# Sequence changes in a minibinder against a DUF4303 domain-containing protein

The target is a DUF4303 domain-containing protein from Pseudoalteromonas.

Target sequence: MSDLIDFDKLKSLVKDAVKTTFTNLQRIHQPDELLGYALCTDDSVMTLYHVAMTQQWLSQDDNTEFEFSPVEWDLSDRDVHFKGVATLLAARLELEDAKLYENYLEEIINPTFKAFVLALLELRQEGVFAKNVFLSVLSADPSEHMLELESAANRKLNSAELLNRFNDWHARFG

Starting minibinder sequence: KKTREEKIKIYRERLEEIKKENPELFKYFESIDELAEIFFERNPRGVFPADSLAILVKKFAKLRR

Structure prediction before any mutation:
């Protein structure tokens, strides 16, 4: 049962999708600067999509308060780059529910979310993202636990400077 | 920022396309509008893209079987 989920393969597929989409957005939107990239999932962590944000978008009057709010960002590359990830995540629909219900948080949600975070972290360590790019992993439909995972991800993925700016933003807008 | 009405319209359009490819999944719901309301309530922070909706429709249909 639990060995139907290959978290190392999942992380690898997410890394490829993220690197491809981020690189494409950088190229397509020159000379604008990407300032944010985030992965969004659902409360059961069975889906994954990406959103990004640029300096020019942020400088518009209606957008100035959304610097650290990925759900308000509207930029993305093509979702086809995440199709392999979606296929791997969707394979879970074939699992029997009884065992999953009892251990779903520990066997599915936490390690899947961790794989998304590690994918971004490794790409940052490899130099894919400029230092000023805010990175996040979040749920579109967050439980309290998912908000805790998001908060921990933000602390792990971003420099102290970015986190200070995020905390100042959160005090004003969050 | 999209209004409730704008999000529901997006979901309705996306769900109609998913139904064309997967009509059997939709027998577990009263209507496309029922699903659009569910997805609006389930994504208070944004809008699910079409590929995510397709996966989540399958999940919700399975839970109703």
């Amino acid at each position: 049962m639990s060995d139907l989920i290959d978290f190392d393969k999942l992380k690898s597929l997410v890394k490829d999708a993220v690197k491809t989409t981020f690189t494409n957005l950088q190229r397509i939107h020159q000379p604008d600067e990407l300032l944010g990239y985030a992965l969004c999932t659902d409360d059961s962590v069975m889906t994954l999509y990406h959103v990004a944000m640029t300096q020019q978008w942020l400088s518009q009057d209606d957008n100035t308060e959304f610097e650290f709010s990925p759900v308000e960002w509207d930029l993305s590359d093509r979702d086809v780059h995440f199709k392999g990830v979606a296929t791997l995540l969707a394979a879970r629909l074939e699992l029997e529910d009884a065992k999953l219900y009892e251990n779903y948080l520990e066997e599915i949600i936490n390690p899947t979310f961790k794989a998304f975070v590690l994918a971004l972290l490794e790409l940052r360590q490899e130099g894919v993202f400029a230092k000023n790019v805010f990175l996040s992993v979040l749920s579109a439909d967050p439980s309290e636990h998912m908000l805790e995972l998001e908060s921990a991800a933000n602390r792990k993925l971003n420099s102290a400077e970015l986190l200070n700016r995020f905390n100042d933003w959160h005090a004003r807008f969050g | 920022k999209k209004t409730r009405e704008e999000k529901i319209k997006i979901y309705r359009e996306r769900l109609e396309e998913i139904k064309k490819e997967n009509p059997e999944l939709f027998k577990y719901f009263e209507s496309i509008d029922e699903l659009a309301e569910i997805f609006f309530e389930r994504n208070p922070r944004g809008v699910f893209p079409a590929d995510s909706l397709a996966i989540l429709v399958k999940k919700f249909a399975k839970l109703r079987r």

All structures and binding effects described here are computed predictions, and none has been measured.

## I55F + K62R

Calculations indicate that I55F + K62R disfavors complex formation relative to the starting design, which serves as the reference until a variant improves on it. In binder helix 4, I55 rests against target T47 and A90, and K62 hydrogen-bonds to the backbone of target L93. A phenyl ring may be too bulky at position 55, but the variant cannot be placed reliably on the target, and either change could be responsible.

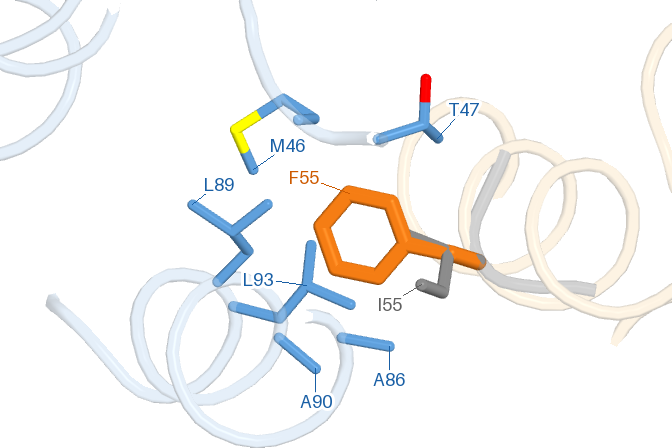
Close-up of I55F near target T47, A90 and L93, with the old side chain in gray, the new one in orange and target residues in blue. Throughout, dashed lines are the polar contacts of just the one model drawn; the text follows the consensus of the predictions, so the two can differ.

## P49L + L56Y

Modeling suggests that, upon P49L + L56Y, the binder loses affinity for the target. In the reference, binder loop residue P49 lies against target Y49, and L56 in helix 4 meets target D42 and T47. The variant's binding mode is uncertain. Removing proline could loosen the loop, while tyrosine could crowd the space that leucine fills. Neither change is kept.

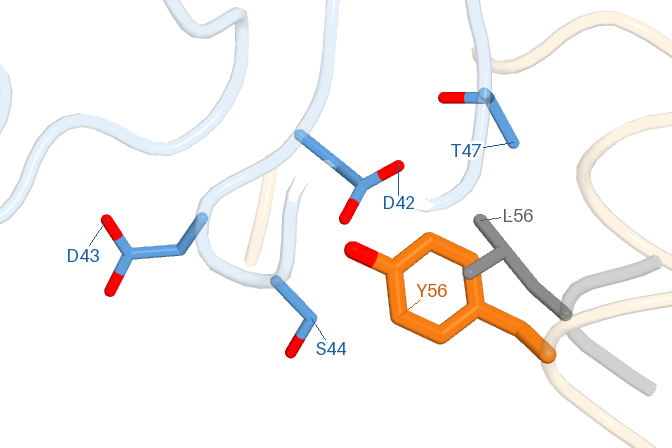
L56Y beside target D42, D43, S44 and T47.

## K1F + L56Y

The K1F + L56Y variant is predicted to bind the target worse and is set aside. Binder K1, in the N-terminal loop, forms a salt bridge with target E72 that phenylalanine cannot make. No dependable complex emerges. The recurrence of L56Y in a second loss casts suspicion on that tyrosine, although it is not tested alone.

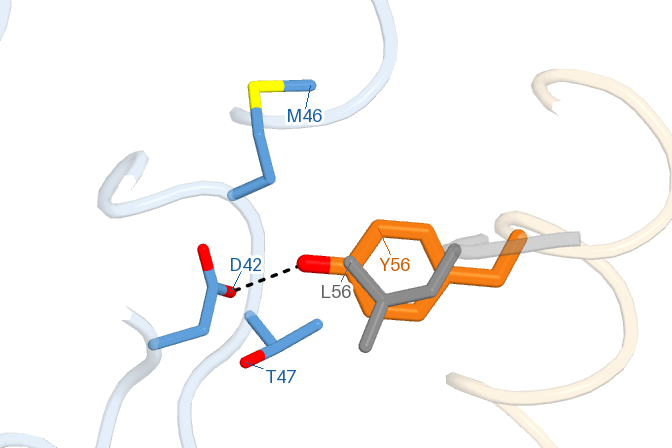
L56Y with target D42, M46 and T47.

## K1E + P44E

If K1E + P44E is introduced, the predicted result is impaired binding, so the reference stands. Glutamate at binder position 1 would turn the attraction to target E72 into repulsion. Binder loop residue P44 only grazes target A140 and D141, and a glutamate there would also approach an acid. Charge repulsion is a plausible cause, though the variant's own contacts are unresolved.

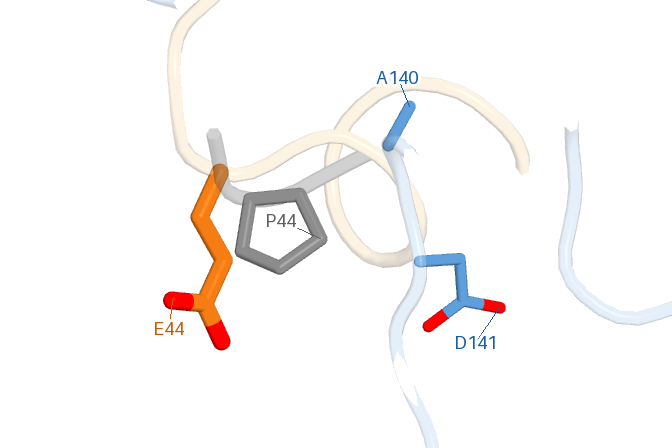
P44E near target A140 and D141, with the variant laid onto the reference pose.

## R42E + R45E + K59A

Calculations indicate that R42E + R45E + K59A disfavors complex formation, and it is discarded. In the reference, R42 in binder helix 3 pairs with target D141. Binder loop residue R45 lies against target V71 and P142, hydrogen-bonds to the S139 backbone and forms a salt bridge with E150. K59 in binder helix 4 hydrogen-bonds to target S44 and touches M46 and L93. The variant has no well-defined placement, probably because acids now face acids and alanine lacks lysine's reach.

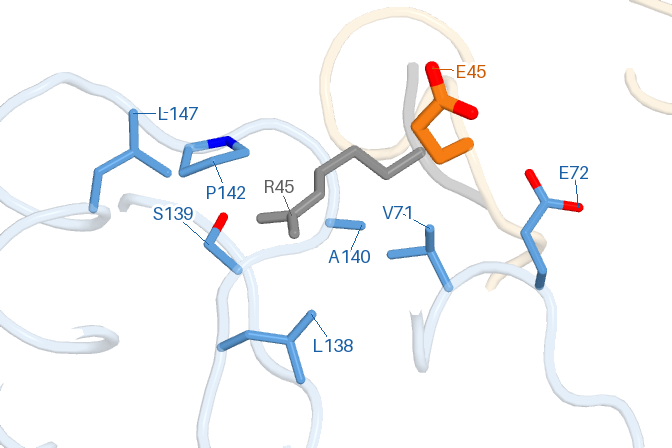
R45E among target V71, E72, S139 and P142.

## K1E + R45F + K58I

Modeling suggests that the binder loses affinity upon K1E + R45F + K58I, leaving the reference unchanged. The first two changes remove the binder charges that pair with target E72 and E150, and phenylalanine cannot donate arginine's hydrogen bond to target S139. K58I puts a shorter, branched side chain where helix 4 meets target L93. The modeled complex is too uncertain to show which matters most.

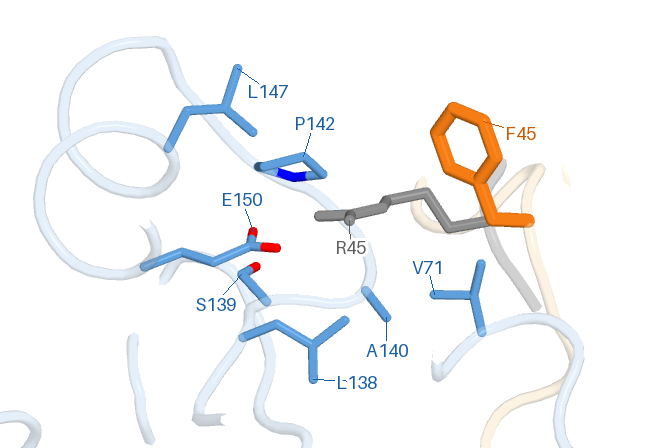
R45F overlaid on the reference pose, near target V71, S139, P142 and E150.

## K1R + L56I

The K1R + L56I variant is predicted to bind the target better and becomes the reference. Binder R1 rests against target F66 in place of the lysine's bridge to E72, and binder I56 keeps the contact with target T47 but loses D42. Elsewhere, binder F48 reaches target D141, and binder D51 comes close to the like-charged target D79. Arginine's flat guanidinium group may suit an aromatic neighbor, but these mixed shifts do not clearly explain the gain.

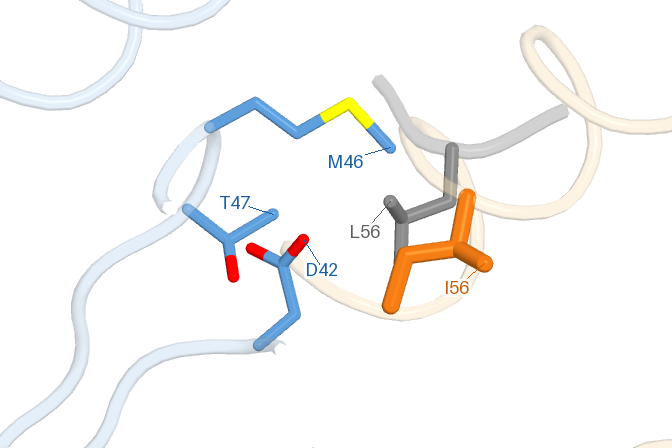
L56I beside target D42, M46 and T47.

## N43E + I55F + I56V

If N43E + I55F + I56V is introduced, binding is expected to be severely impaired, and the changes are dropped. Binder loop residue N43 touches target A140 and D141, so glutamate would sit beside an acid. In helix 4, binder I55 contacts target M46, T47 and A90, and binder I56 also meets T47. Enlarging one while shrinking the other may spoil the helix's fit, though no reliable arrangement is available to confirm this.

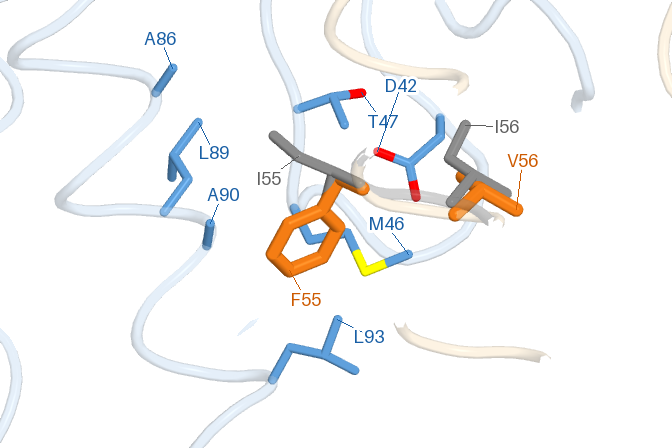
I55F and I56V laid onto the reference pose, with target M46, T47 and A90.

## R1F + D51K

With R1F + D51K present, the binder's hold on the target is predicted to loosen greatly. D51 in binder helix 4 lies near target D79, so lysine might seem a natural way to relieve repulsion. Any such benefit could be masked by replacing binder R1, which contacts target F66, or the aspartate may itself be useful. The variant docks too uncertainly to tell, and it is not retained.

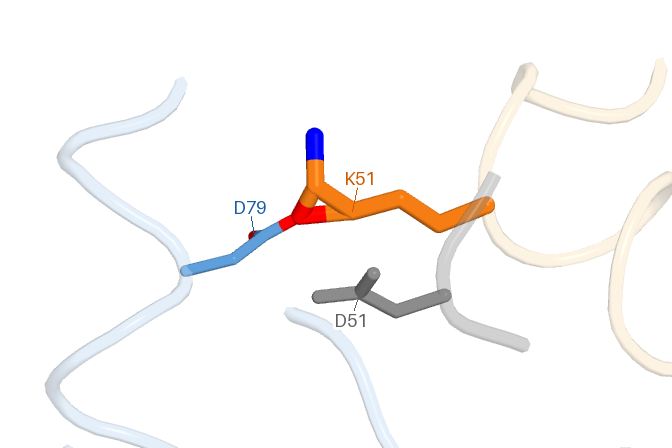
D51K next to target D79.

## R1Y + I55L

Calculations indicate that R1Y + I55L strongly disfavors complex formation, so the reference stays. Tyrosine could in principle stack with target F66, but it lacks the positive charge of binder R1. Leucine keeps the size of binder I55 while shifting its branch point against target M46, T47 and A90. Either charge or shape may matter, and the model offers no trustworthy contacts for the variant.

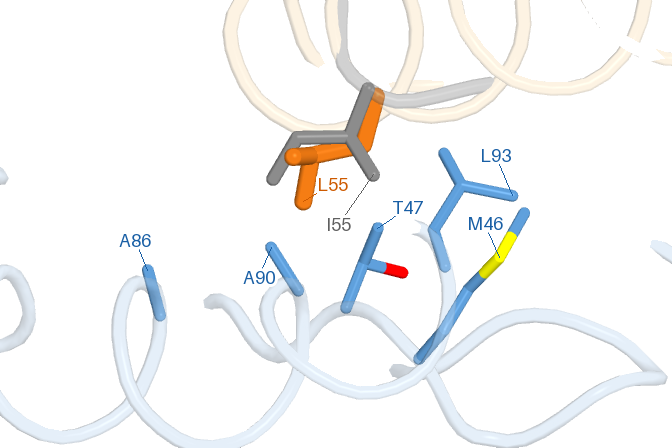
I55L superimposed on the reference pose, near target M46, T47 and A90.

## R45Y + F48M + P49K

Modeling suggests that the binder loses much of its affinity upon R45Y + F48M + P49K, which is rejected. All three changes fall in the binder loop before helix 4, where R45 engages target S139 and E150, F48 lies against target D42, Y49, A140 and D141, and P49 meets target Y49. Losing the salt bridge, phenyl ring and rigid proline together plausibly explains why no clear binding mode is found.

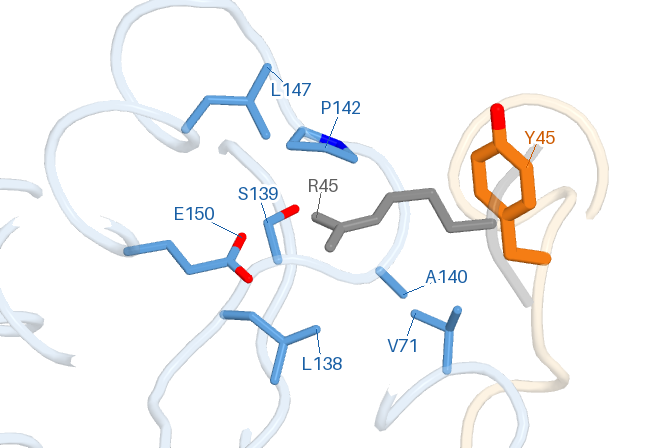
R45Y among target V71, S139, P142 and E150.

## R45S + I55V

The R45S + I55V variant is predicted to bind far worse and is not carried forward. Serine is too short to reproduce the reach of binder R45 across target V71 and P142 to E150. Valine trims the binder side chain facing target M46, T47 and A90. Both changes probably remove contact surface, although the resulting geometry is undetermined.

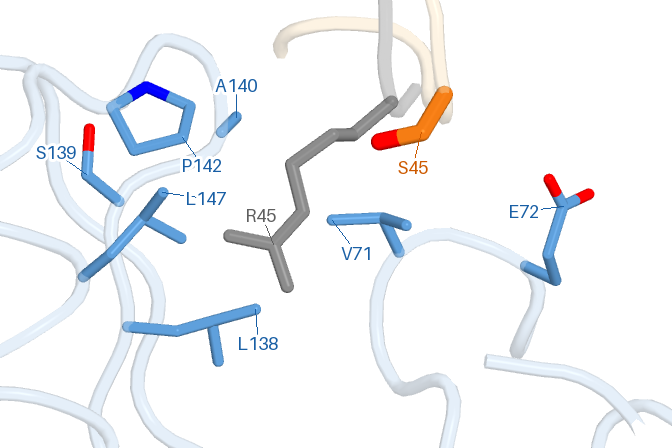
R45S laid onto the reference pose, with target V71, S139 and P142.

## N43Y + I55Q

If N43Y + I55Q is introduced, the prediction is a large improvement in binding, and this variant becomes the reference. Binder Y43 keeps the contacts with target A140 and D141 and extends to target D43, adding both packing and a hydrogen bond. Binder Q55 retains target A90 but gives up M46 and T47.

Other binder residues also adjust. K2 forms a salt bridge with target D74, P44 settles against target P142, and R45 gains a backbone-to-backbone hydrogen bond with target A140, while F48 loses target D141. The pattern suggests that tyrosine seats the loop more closely, but its effect cannot be separated from that of Q55.

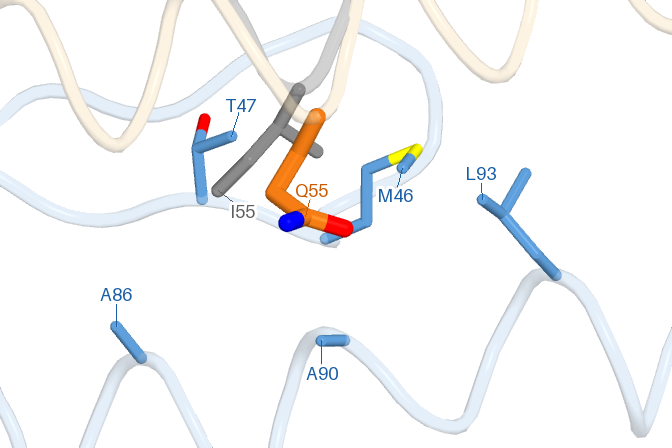
I55Q near target M46, T47 and A90.

## R45Y + D51M

With R45Y + D51M present, the binder's hold is expected to loosen sharply, and the reference is retained. Binder R45 now lies against target V71, A140, P142 and L147, alongside its hydrogen bonds and its bridge to E150. Binder D51, though still near target D79, forms a salt bridge with target K83. The neutral replacements can sustain neither bridge, which may be why the variant finds no convincing position.

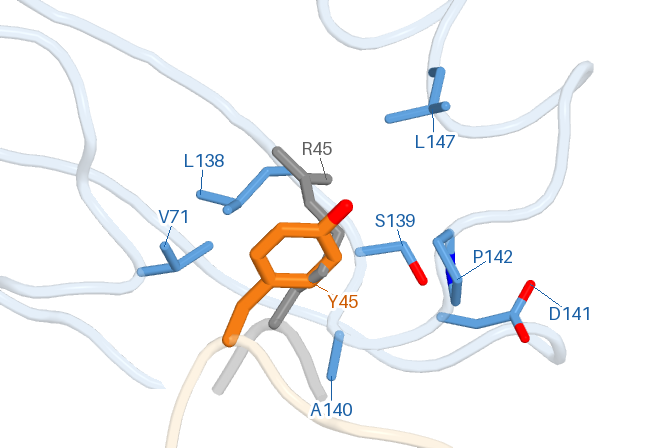
R45Y overlaid on the reference pose, among target V71, A140, P142 and L147.

## R1K + R45H

Calculations indicate that R1K + R45H strongly disfavors complex formation, and neither change is adopted. In the reference, binder R1 bridges to target E65 and touches F66 and E72. Lysine preserves that charge, whereas histidine at binder position 45 is shorter than arginine and mostly neutral, making it a poor partner for target E150. R45H is thus the likelier cause, an inference made without a dependable structure.

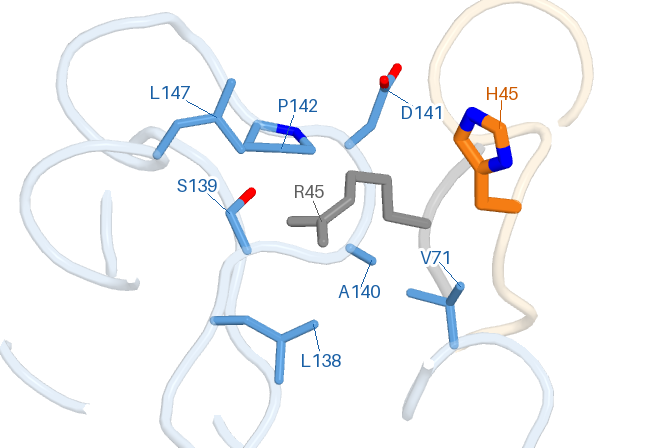
R45H with target V71, S139, A140 and P142.

## R42H + F48V + D51Y

Modeling suggests a large loss of affinity upon R42H + F48V + D51Y, so the variant is discarded. In the reference, binder R42 and D51 form salt bridges with target D43 and K83, respectively, and binder F48 contacts target D42, Y49 and A140. The changes would be expected to undo those bridges and shrink the packing surface, but the new interface cannot be defined.

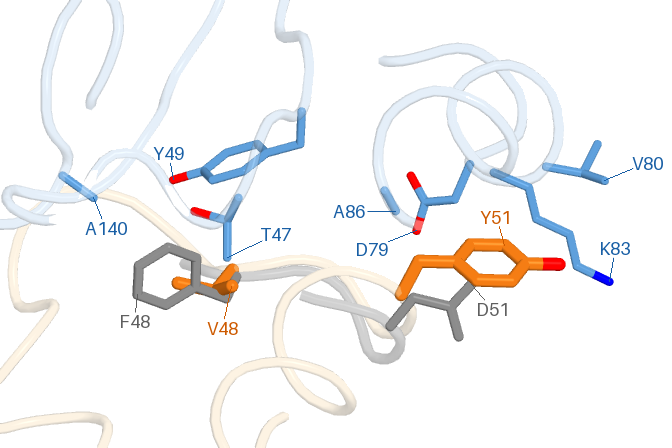
F48V and D51Y near target Y49, D79, K83 and A140.

## S52D + I56L + F60Y

The S52D + I56L + F60Y variant is predicted to bind better and becomes the reference. All three changes lie in binder helix 4. D52 touches target T47 as serine did, and the restored L56 contacts target D42 and M46, where isoleucine met D42 and T47. Neither residue at position 60 contacts the target consistently. Binder F48 also gains target T41, and binder D51 is no longer close to target D79. A small repositioning that eases repulsion could account for the gain, but no single change can be credited.

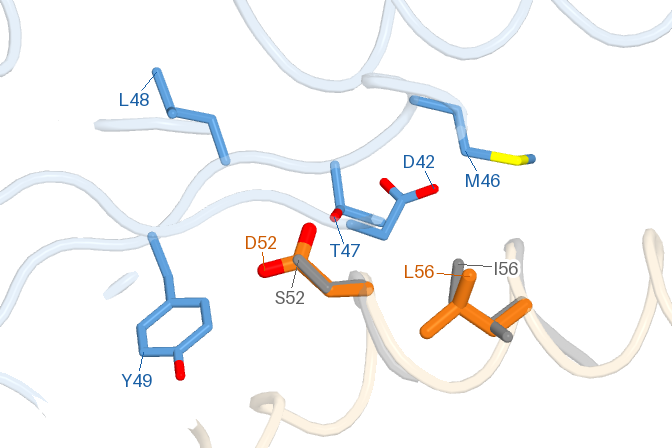
I56L and S52D beside target D42, M46, T47 and Y49.

## R45E + K58I

If R45E + K58I is introduced, the computed result is severe impairment of binding, and the reference stands. Glutamate at binder position 45 would oppose target E150 and lose arginine's side-chain reach toward S139 and L147. K58I alters the binder's contact with target L93. The variant's placement is unreliable, but the charge reversal is the stronger suspect given the other losses involving R45.

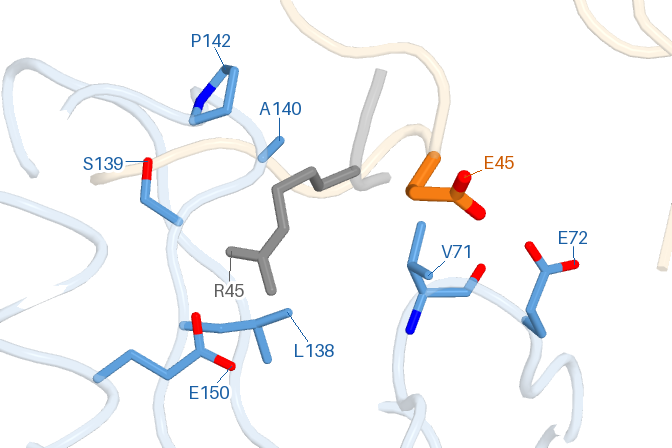
R45E laid onto the reference pose, near target V71, S139, P142 and E150.

## Final design: K1R + N43Y + S52D + I55Q + F60Y

The best design overall is the S52D + I56L + F60Y variant, which inherits K1R, N43Y and I55Q and returns position 56 to its original leucine. It is predicted to bind far better than the starting design, and its interface is modeled with confidence.

Final sequence: RKTREEKIKIYRERLEEIKKENPELFKYFESIDELAEIFFERYPRGVFPADDLAQLVKKYAKLRR

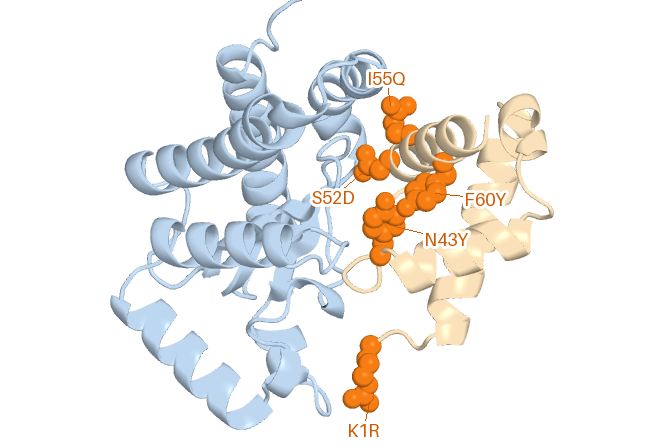
The whole final complex, with the target in pale blue, the binder in pale orange and side chains that differ from the start as orange spheres.

## What the predictions favor against this target

The predictions favor a binder loop fitted closely against target residues 139 to 142. Arginine at binder position 45 combines packing, a hydrogen bond to the target S139 backbone and a salt bridge to target E150. Every variant replacing it is predicted to bind worse, although each also carries other changes. Around it, the favored loop has tyrosine at 43 to reach target D43, phenylalanine at 48 against target T41, D42, Y49 and A140, and prolines at 44 and 49.

Basic side chains suit the largely acidic site. Binder R1, K2 and K62 pair with target E65, D74 and D97, respectively, and binder R42 and K59 both pair with target D43. Charge matching is local, however: binder D51 pairs with target K83, and binder D52 is accommodated beside target T47. Helix 4 accepts leucine or isoleucine at 56. The best design has glutamine at 55, though its contacts do not explain that preference.

The predictions argue against acids at binder positions 1 and 42 to 45, aromatic rings at 1, 55 and 56, smaller or more flexible side chains at 48, and replacement of R45 or D51. Because these changes appear only in combinations, their individual costs remain inferences.